The target is the RNA-binding protein KhpA from Clostridia.

Target sequence: MADLNKLLTDISRSIVDDPDGVTVTEISNENGTVCFELNVSENDVGKVIGRHGRIAKAIRMVMKAAASTEGKRVSVDIR

Starting nanobody, numbered sequentially along the chain: DVQLVESGGGLVQPGGSLRLSCAASESYLSPYVMAWYRQGPGEQRELVAVILSSGRTVYADSVKGRFTISRDNAKNMVYLLMSNLRPEDTAVYYCNRFMGGPWGQGTQVTVSS

Predicted structure:
């Protein structure tokens, strides 16, 4: 089965300084769309966003590709 | 500072195969998510494939089923095996960490129609 939560968690933990501060919460899963909330430690927010949002965009691209393999759409809200 | 050297590109016929290699310093690859990117003529650089330190892989839709990314952490190598190549795969291919960093020179892949 898809483990989109684990994928988002694994990628995020590889990016941040505090992997233990990474939590991924599924906030909805309806009509073929899964929505996640990504939380990281305060000092890691900039790393996950990146300059001009480039890292956030890359994370969303990877999640979109993984989700589309299962015919799903995905949304990531970074907190 | 880390150094990434891409190699293995070349001229190939449609339907052909190539294996790209990415060599890095000993201390660089093991904990990181690594990726291959490509940039076609007049286009922006786009993500092609990602491999996590665990070995899990994700591919862009345009290359699923045709490309395989792999890594050998003991040798600090990342590979991209490309099969059933098409003219639209023509690009300079780059290896980097998923987070980014200095780009190398890349390796040119040309699929002639």
């Amino acid at each position: 089965m898809a483990d989109l939560n684990k994928l988002l968690t694994d990628i995020s933990r590889s990016i941040v300084d505090d992997p233990d501060g990474v939590t991924v919460t599924e906030i909805s899963n309806e009509n073929g769309t899964v929505c996640f909330e990504l939380n990281v430690s305060e000092n890691d927010v900039g790393k996950v966003i990146g300059r001009h949002g480039r890292i956030a965009k890359a994370i969303r691209m990877v999640m979109k590709a993984a989700a589309s393999t299962e015919g799903k759409r995905v949304s990531v809200d970074i907190r | 500072d880390v150094q990434l050297v891409e190699s293995g590109g070349g001229l190939v016929q449609p339907g052909g195969s190539l294996r790209l290699s990415c060599a890095a310093s000993e201390s660089y690859l093991s904990p990181y998510v690594m990726a291959w990117y490509r940039q076609g003529p007049g286009e922006q650089r786009e993500l092609v494939a990602v491999i996590l330190s665990s070995g899990r892989t994700v591919y862009a839709d345009s290359v699923k089923g045709r490309f395989t990314i792999s890594r050998d952490n003991a040798k600090n190598m990342v590979y991209l095996l490309m099969s059933n190549l098409r003219p639209e795969d023509t690009a300079v291919y780059y290896c980097n960490r998923f987070m980014g960093g200095p780009w190398g020179q890349g390796t040119q892949v040309t699929v002639s129609s």

All structures and binding outcomes here come from computation, not experiment.

The first mutant changes the binder's leucine 52 to arginine and phenylalanine 98 to valine, and predicted binding is worse. In the starting design, Leu52 in CDR2 rests against the target's Leu7 and Asp10, while Phe98 in CDR3 sits among the target's helical residues Ile11, Ile15, Ala58, Ile59 and Val62. The mutant cannot be placed reliably. Valine may be too small for that hydrophobic patch, and arginine may suit Leu7 poorly, but the effects cannot be separated.

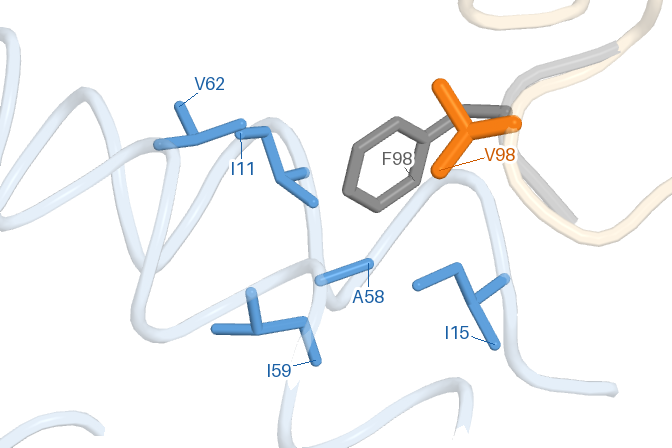
Phenylalanine 98 to valine is overlaid on the earlier pose, with the old side chain gray, the new one orange, and target residues Ile11, Ile15, Ala58, Ile59 and Val62 blue. Throughout, dashed lines are the polar contacts of just the one model drawn; the description keeps to bonds found in a majority of the models.

Should the starting design take valine 33 to threonine, leucine 52 to arginine and phenylalanine 98 to tyrosine, recognition of the target is expected to deteriorate sharply. Val33 in CDR1 only grazes the target's Ser14, so the larger contacts at stake belong to Leu52 and Phe98. No dependable pose emerges. Each mutation adds polarity, which plausibly fits this largely nonpolar surface badly.

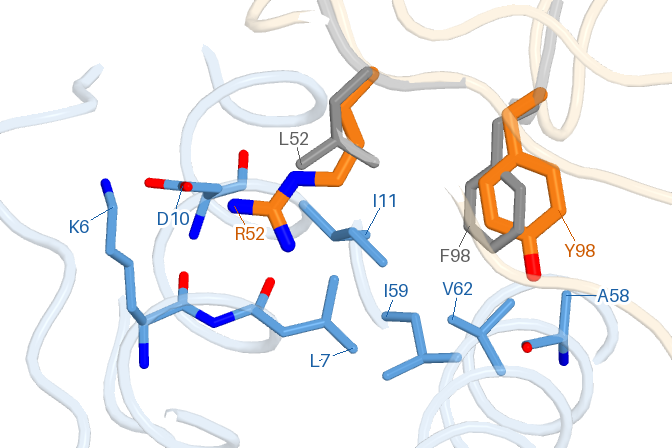
Phenylalanine 98 to tyrosine and leucine 52 to arginine are overlaid on the earlier pose, near the target's Leu7, Asp10, Ile11 and Val62.

The binder with valine 33 to glutamine and valine 58 to tryptophan is predicted to bind far less avidly than the starting design, which remains the current lead. Val58 in CDR2 lies against the target's Leu7 and Val62. An indole may be too bulky there, though the mutant's placement is uncertain and Gln33 could also contribute.

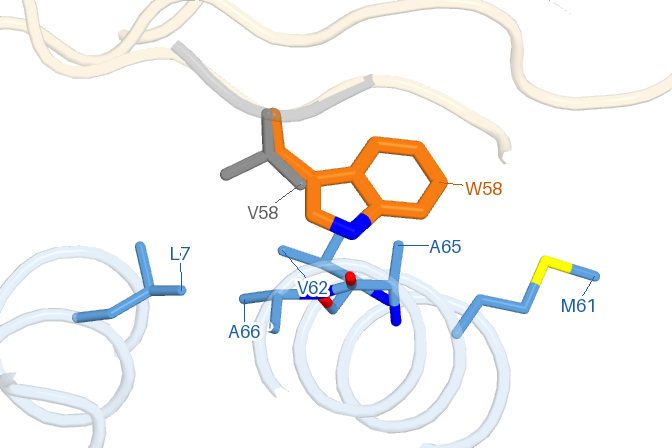
Valine 58 to tryptophan is overlaid on the earlier pose, near the target's Leu7, Val62, Ala65 and Ala66.

For tyrosine 59 to alanine, phenylalanine 98 to tryptophan and methionine 99 to tryptophan, the computed result is a loss of binding relative to the current lead. Tyr59 in CDR2 just reaches the target's Ala65, and Met99 in CDR3 covers the target's Ile15 and Ile55. The mutant has no trustworthy pose. Adjacent tryptophans keep CDR3 hydrophobic but may overcrowd it.

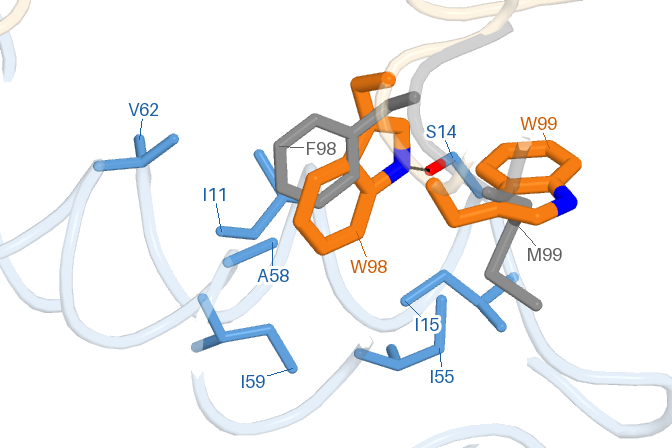
Phenylalanine 98 to tryptophan and methionine 99 to tryptophan appear with the target's Ile11, Ile15, Ile55, Ile59 and Val62.

With tyrosine 59 to histidine alone, predicted binding is better. The smaller ring brushes the target's Ala65 as lightly as tyrosine does, but the binder's Val50 gains contact with the target's Val62. The benefit may therefore be indirect, with CDR2 settling more closely against the helix. This mutant becomes the current lead.

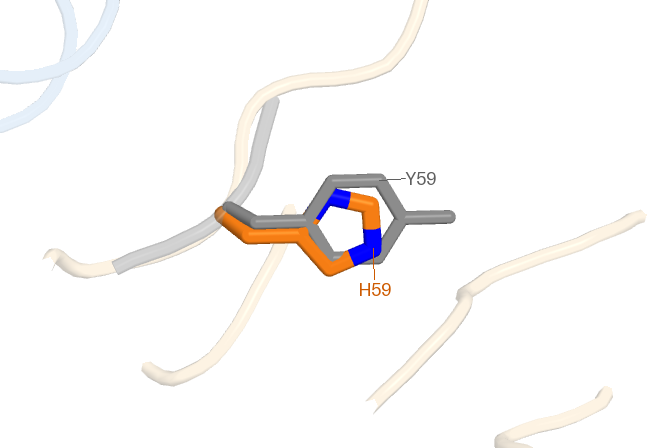
Tyrosine 59 to histidine is shown, with no target residue close enough to draw.

If arginine 56 to threonine and phenylalanine 98 to tyrosine are added, recognition is expected to deteriorate greatly. In the current lead, Arg56 in CDR2 hydrogen-bonds to the backbone of the target's Asp3 and lies along Asp3 and Leu7. Threonine probably lacks the reach for this, and tyrosine brings a hydroxyl to the nonpolar patch around position 98. Without a reliable pose, both explanations are tentative.

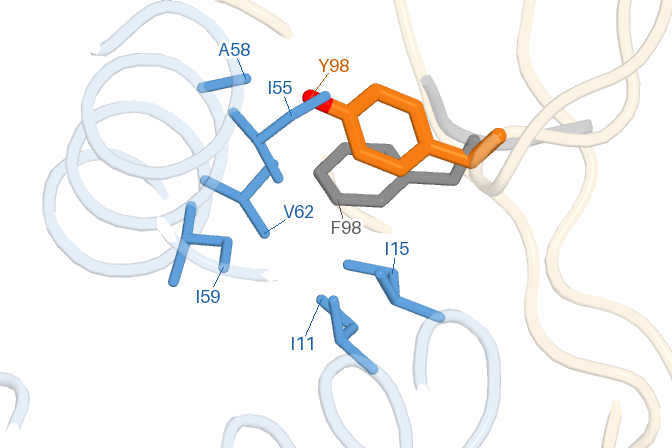
Phenylalanine 98 to tyrosine is overlaid on the earlier pose, among the target's Ile11, Ile15, Ala58, Ile59 and Val62.

The binder with valine 33 to threonine and leucine 52 to phenylalanine is predicted to bind less avidly than the current lead. Thr33 meets the target's Ile11 and makes a backbone hydrogen bond to Ser14, while Phe52 keeps the target's Leu7 and trades Asp10 for Ile11 and Val62. The whole binder shifts: its Tyr32 reaches Ser14, its Ser53 hydrogen-bonds to Asp10, and its Arg56 bonds to the backbone of Ala66 instead of Asp3. Its Val50 and Val58 lose the target's Val62 and Leu7, respectively. The new contacts apparently do not make up for the old ones.

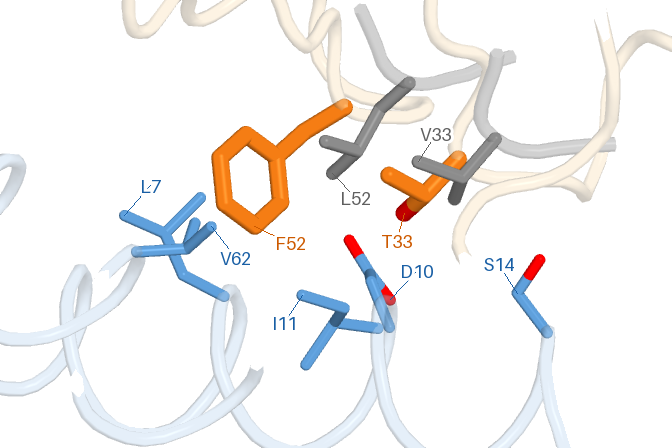
Leucine 52 to phenylalanine and valine 33 to threonine appear with the target's Leu7, Asp10, Ile11, Ser14 and Val62.

For leucine 52 to proline, arginine 56 to glutamine and phenylalanine 98 to tyrosine, the result is a large loss in modelled binding. Pro52 retains the target's Leu7 and Asp10. Gln56 keeps the bond to the target's Asp3 backbone but leans on Ala2 rather than Leu7. Tyr98 hydrogen-bonds to the target's Ala58 backbone while giving up Ile15 and Ile59, and the binder's framework Lys64 loses its bond to the target's Ala65 backbone. Reduced hydrophobic packing is a likely cost.

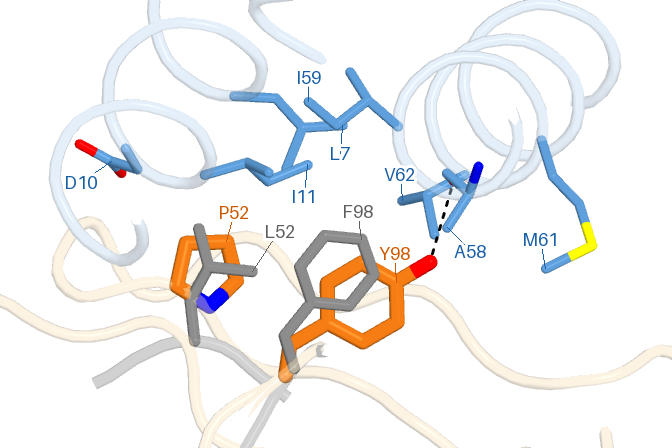
Phenylalanine 98 to tyrosine and leucine 52 to proline appear with the target's Leu7, Asp10, Ile11, Ala58 and Val62.

Under arginine 56 to glutamate and phenylalanine 98 to leucine, predicted binding is far worse. The pose is unresolved, but glutamate would put a negative charge near the target's acidic Asp3, and leucine would cover less of the hydrophobic patch than a phenyl ring.

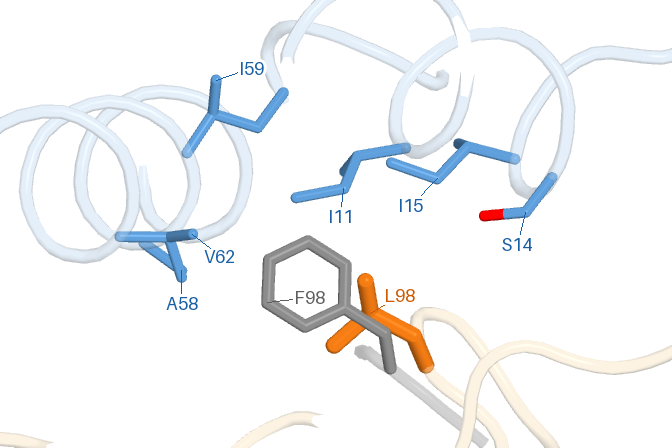
Phenylalanine 98 to leucine is overlaid on the earlier pose, among the target's Ile11, Ile15, Ala58, Ile59 and Val62.

Should leucine 52 to lysine and arginine 56 to glycine be made, recognition is expected to deteriorate severely. Both original side chains touch the target's Leu7, and glycine has nothing with which to replace arginine's hold on the target's Asp3. Lysine could in principle pair with the target's Asp10, but no credible pose supports this.

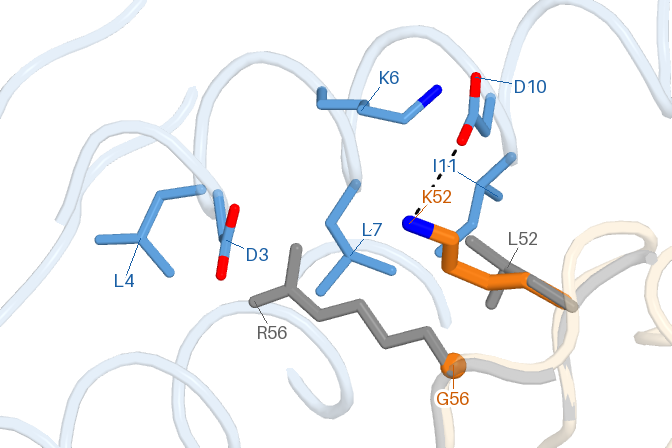
Leucine 52 to lysine and arginine 56 to glycine appear with the target's Asp3, Leu7, Asp10 and Ile11.

The binder with arginine 56 to glycine, phenylalanine 98 to arginine and methionine 99 to leucine is predicted to bind far less avidly than the current lead. In a shifted pose, Gly56 makes no lasting contact, and Arg98 exchanges all of phenylalanine's packing for a hydrogen bond to the target's Ile15 backbone. Position 99 moves from the target's Ile55 to Ala58 and Ile59, which seems a poor substitute for the missing ring.

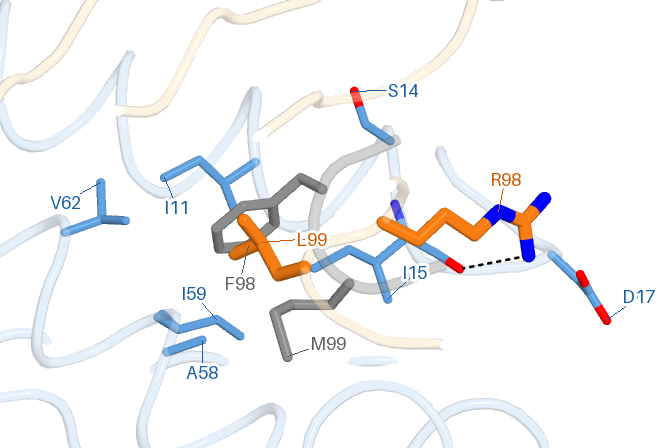
Phenylalanine 98 to arginine and methionine 99 to leucine appear with the target's Ile11, Ile15, Ala58 and Ile59.

For leucine 52 to phenylalanine alone, the computed result is a large loss of binding. Leucine's fit against the target's Leu7 and Asp10 gives way to an uncertain pose, suggesting that shape matters here as well as hydrophobicity. The same mutation costs less alongside Thr33, perhaps because that residue supports the shifted arrangement.

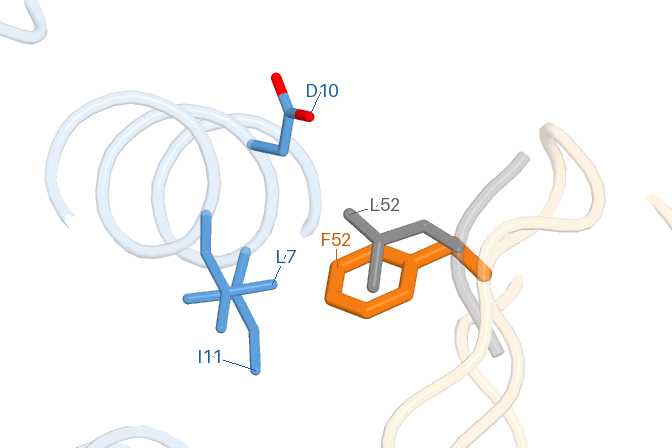
Leucine 52 to phenylalanine appears with the target's Leu7, Asp10 and Ile11.

With proline 31 to glycine, tyrosine 32 to lysine and methionine 99 to glutamate, predicted binding is better. The two CDR1 positions, previously without stable contact, now skim the target's Ser14. Glu99 rests on the target's Ile15, whereas Met99 in the current lead rests on Ile55. These small differences do not clearly explain the gain or single out one mutation. All three are carried into the new lead.

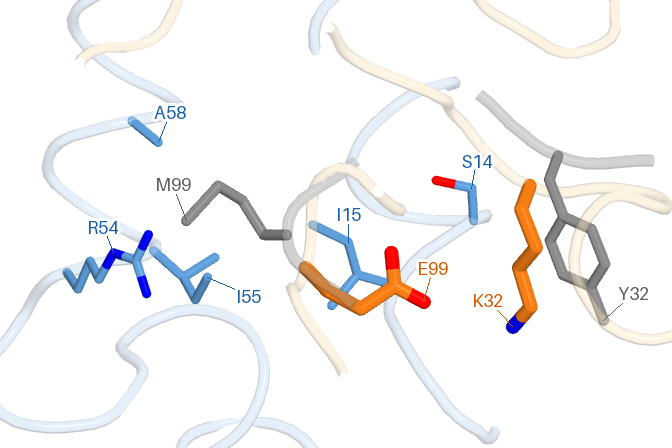
Methionine 99 to glutamate and tyrosine 32 to lysine appear with the target's Ser14, Ile15, Arg54 and Ile55.

If threonine 57 to lysine is made, recognition is expected to continue essentially unaltered. Neither side chain at this CDR2 position engages the target consistently, and the current lead keeps threonine.

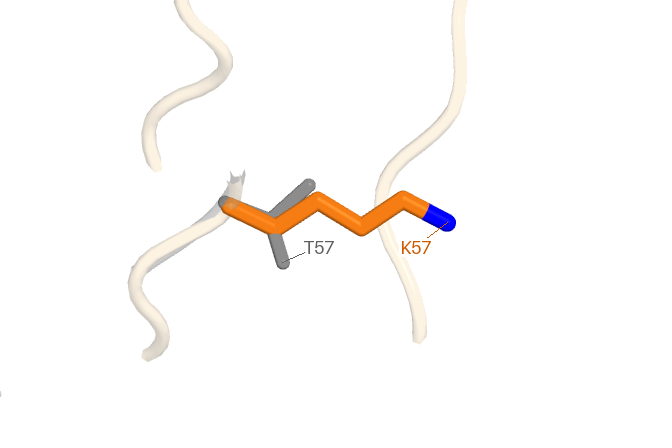
Threonine 57 to lysine is shown, with no target residue near enough to draw.

The binder with leucine 29 to isoleucine and serine 53 to proline is predicted to bind more avidly than the current lead, and replaces it. Neither position 29 in CDR1 nor position 53 in CDR2 holds a target contact before or after, so contacts do not explain the gain. Proline may stiffen CDR2 beside Leu52, but its effect is not isolated.

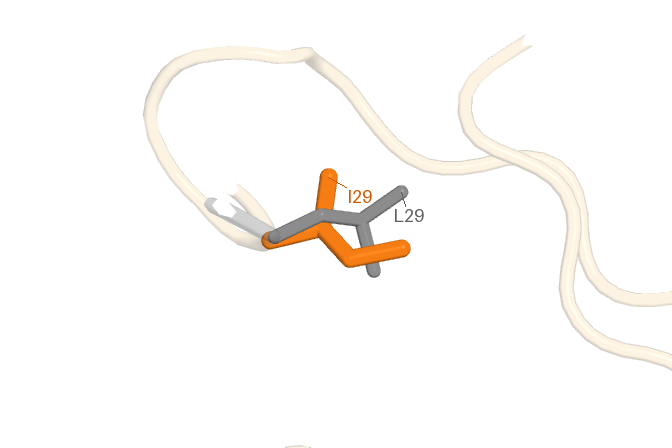
Leucine 29 to isoleucine is shown, with no target residue within drawing range.

For threonine 57 to lysine on this new background, the computed result is approximate parity with the current lead. The position again has no persistent partner on the target, and the mutation is not kept.

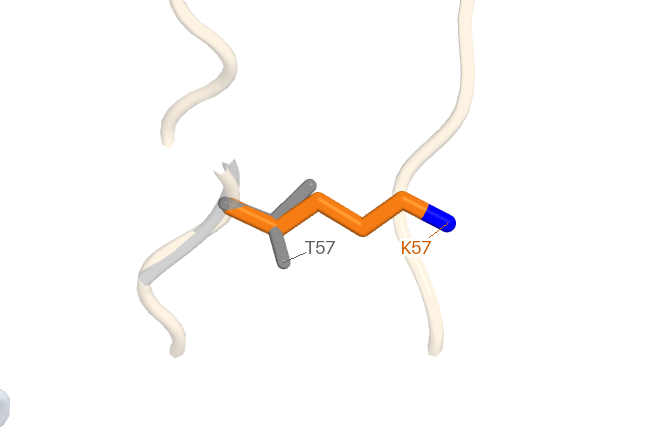
Threonine 57 to lysine is shown, again with no target residue close enough to include.

Under arginine 56 to serine and glutamate 99 to leucine, predicted binding is far worse. In the current lead, Arg56 forms a salt bridge with the target's Asp3 in addition to its backbone bond and packing, and Glu99 touches the target's Ile15. The mutant cannot be positioned with confidence. Short, neutral serine probably cannot stand in for arginine, though Leu99 may share the blame.

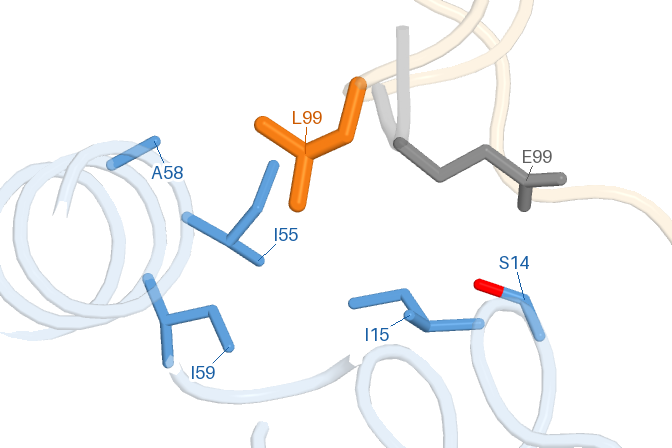
Glutamate 99 to leucine appears with the target's Ile15, Ile55, Ala58 and Ile59.

Should valine 58 to threonine be made, recognition is expected to deteriorate sharply. Thr58 still meets the target's Val62, Ala65 and Ala66 but loses Leu7. Because the side chains are similar in size, the likely cause is the exchange of a methyl for a hydroxyl in nonpolar surroundings.

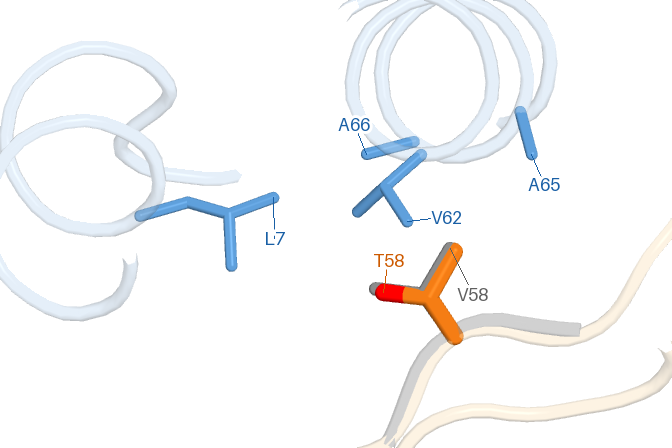
Valine 58 to threonine appears with the target's Leu7, Val62, Ala65 and Ala66.

The best design overall combines leucine 29 to isoleucine, proline 31 to glycine, tyrosine 32 to lysine, serine 53 to proline, tyrosine 59 to histidine and methionine 99 to glutamate. Its interface is confidently modelled, and its predicted binding is far better than that of the starting design.

Final sequence: DVQLVESGGGLVQPGGSLRLSCAASESYISGKVMAWYRQGPGEQRELVAVILPSGRTVHADSVKGRFTISRDNAKNMVYLLMSNLRPEDTAVYYCNRFEGGPWGQGTQVTVSS

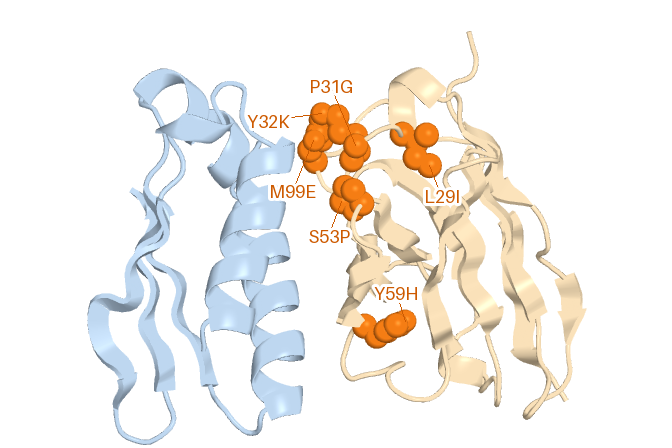
The whole final complex shows the target in pale blue and the binder in pale orange, with side chains that differ from the start as orange spheres.

Against KhpA, the predictions favor a closely fitted hydrophobic center with polar anchors around it. The binder's Phe98 covers the target's Ile11, Ile15, Ala58, Ile59 and Val62, while its aliphatic Val50, Leu52 and Val58 together cover the target's Leu7, Val62 and their neighbors. A long, positive side chain at binder position 56 reaches the target's Asp3, and the binder's Lys64 hydrogen-bonds to the target's Thr69 and Ala65 backbone. Val50 and Lys64 are never varied, so their roles rest on contacts alone.

Every mutant that alters binder position 52, 56, 58 or 98 is predicted to bind worse. Single mutations argue directly against phenylalanine at 52 and threonine at 58, whereas the case against shortening Arg56, reversing its charge or replacing Phe98 comes only from combinations. The predictions favor keeping those four side chains and making changes around them: in CDR1, at positions 53 and 59 in CDR2, and at position 99, where even glutamate can lie against the target's Ile15.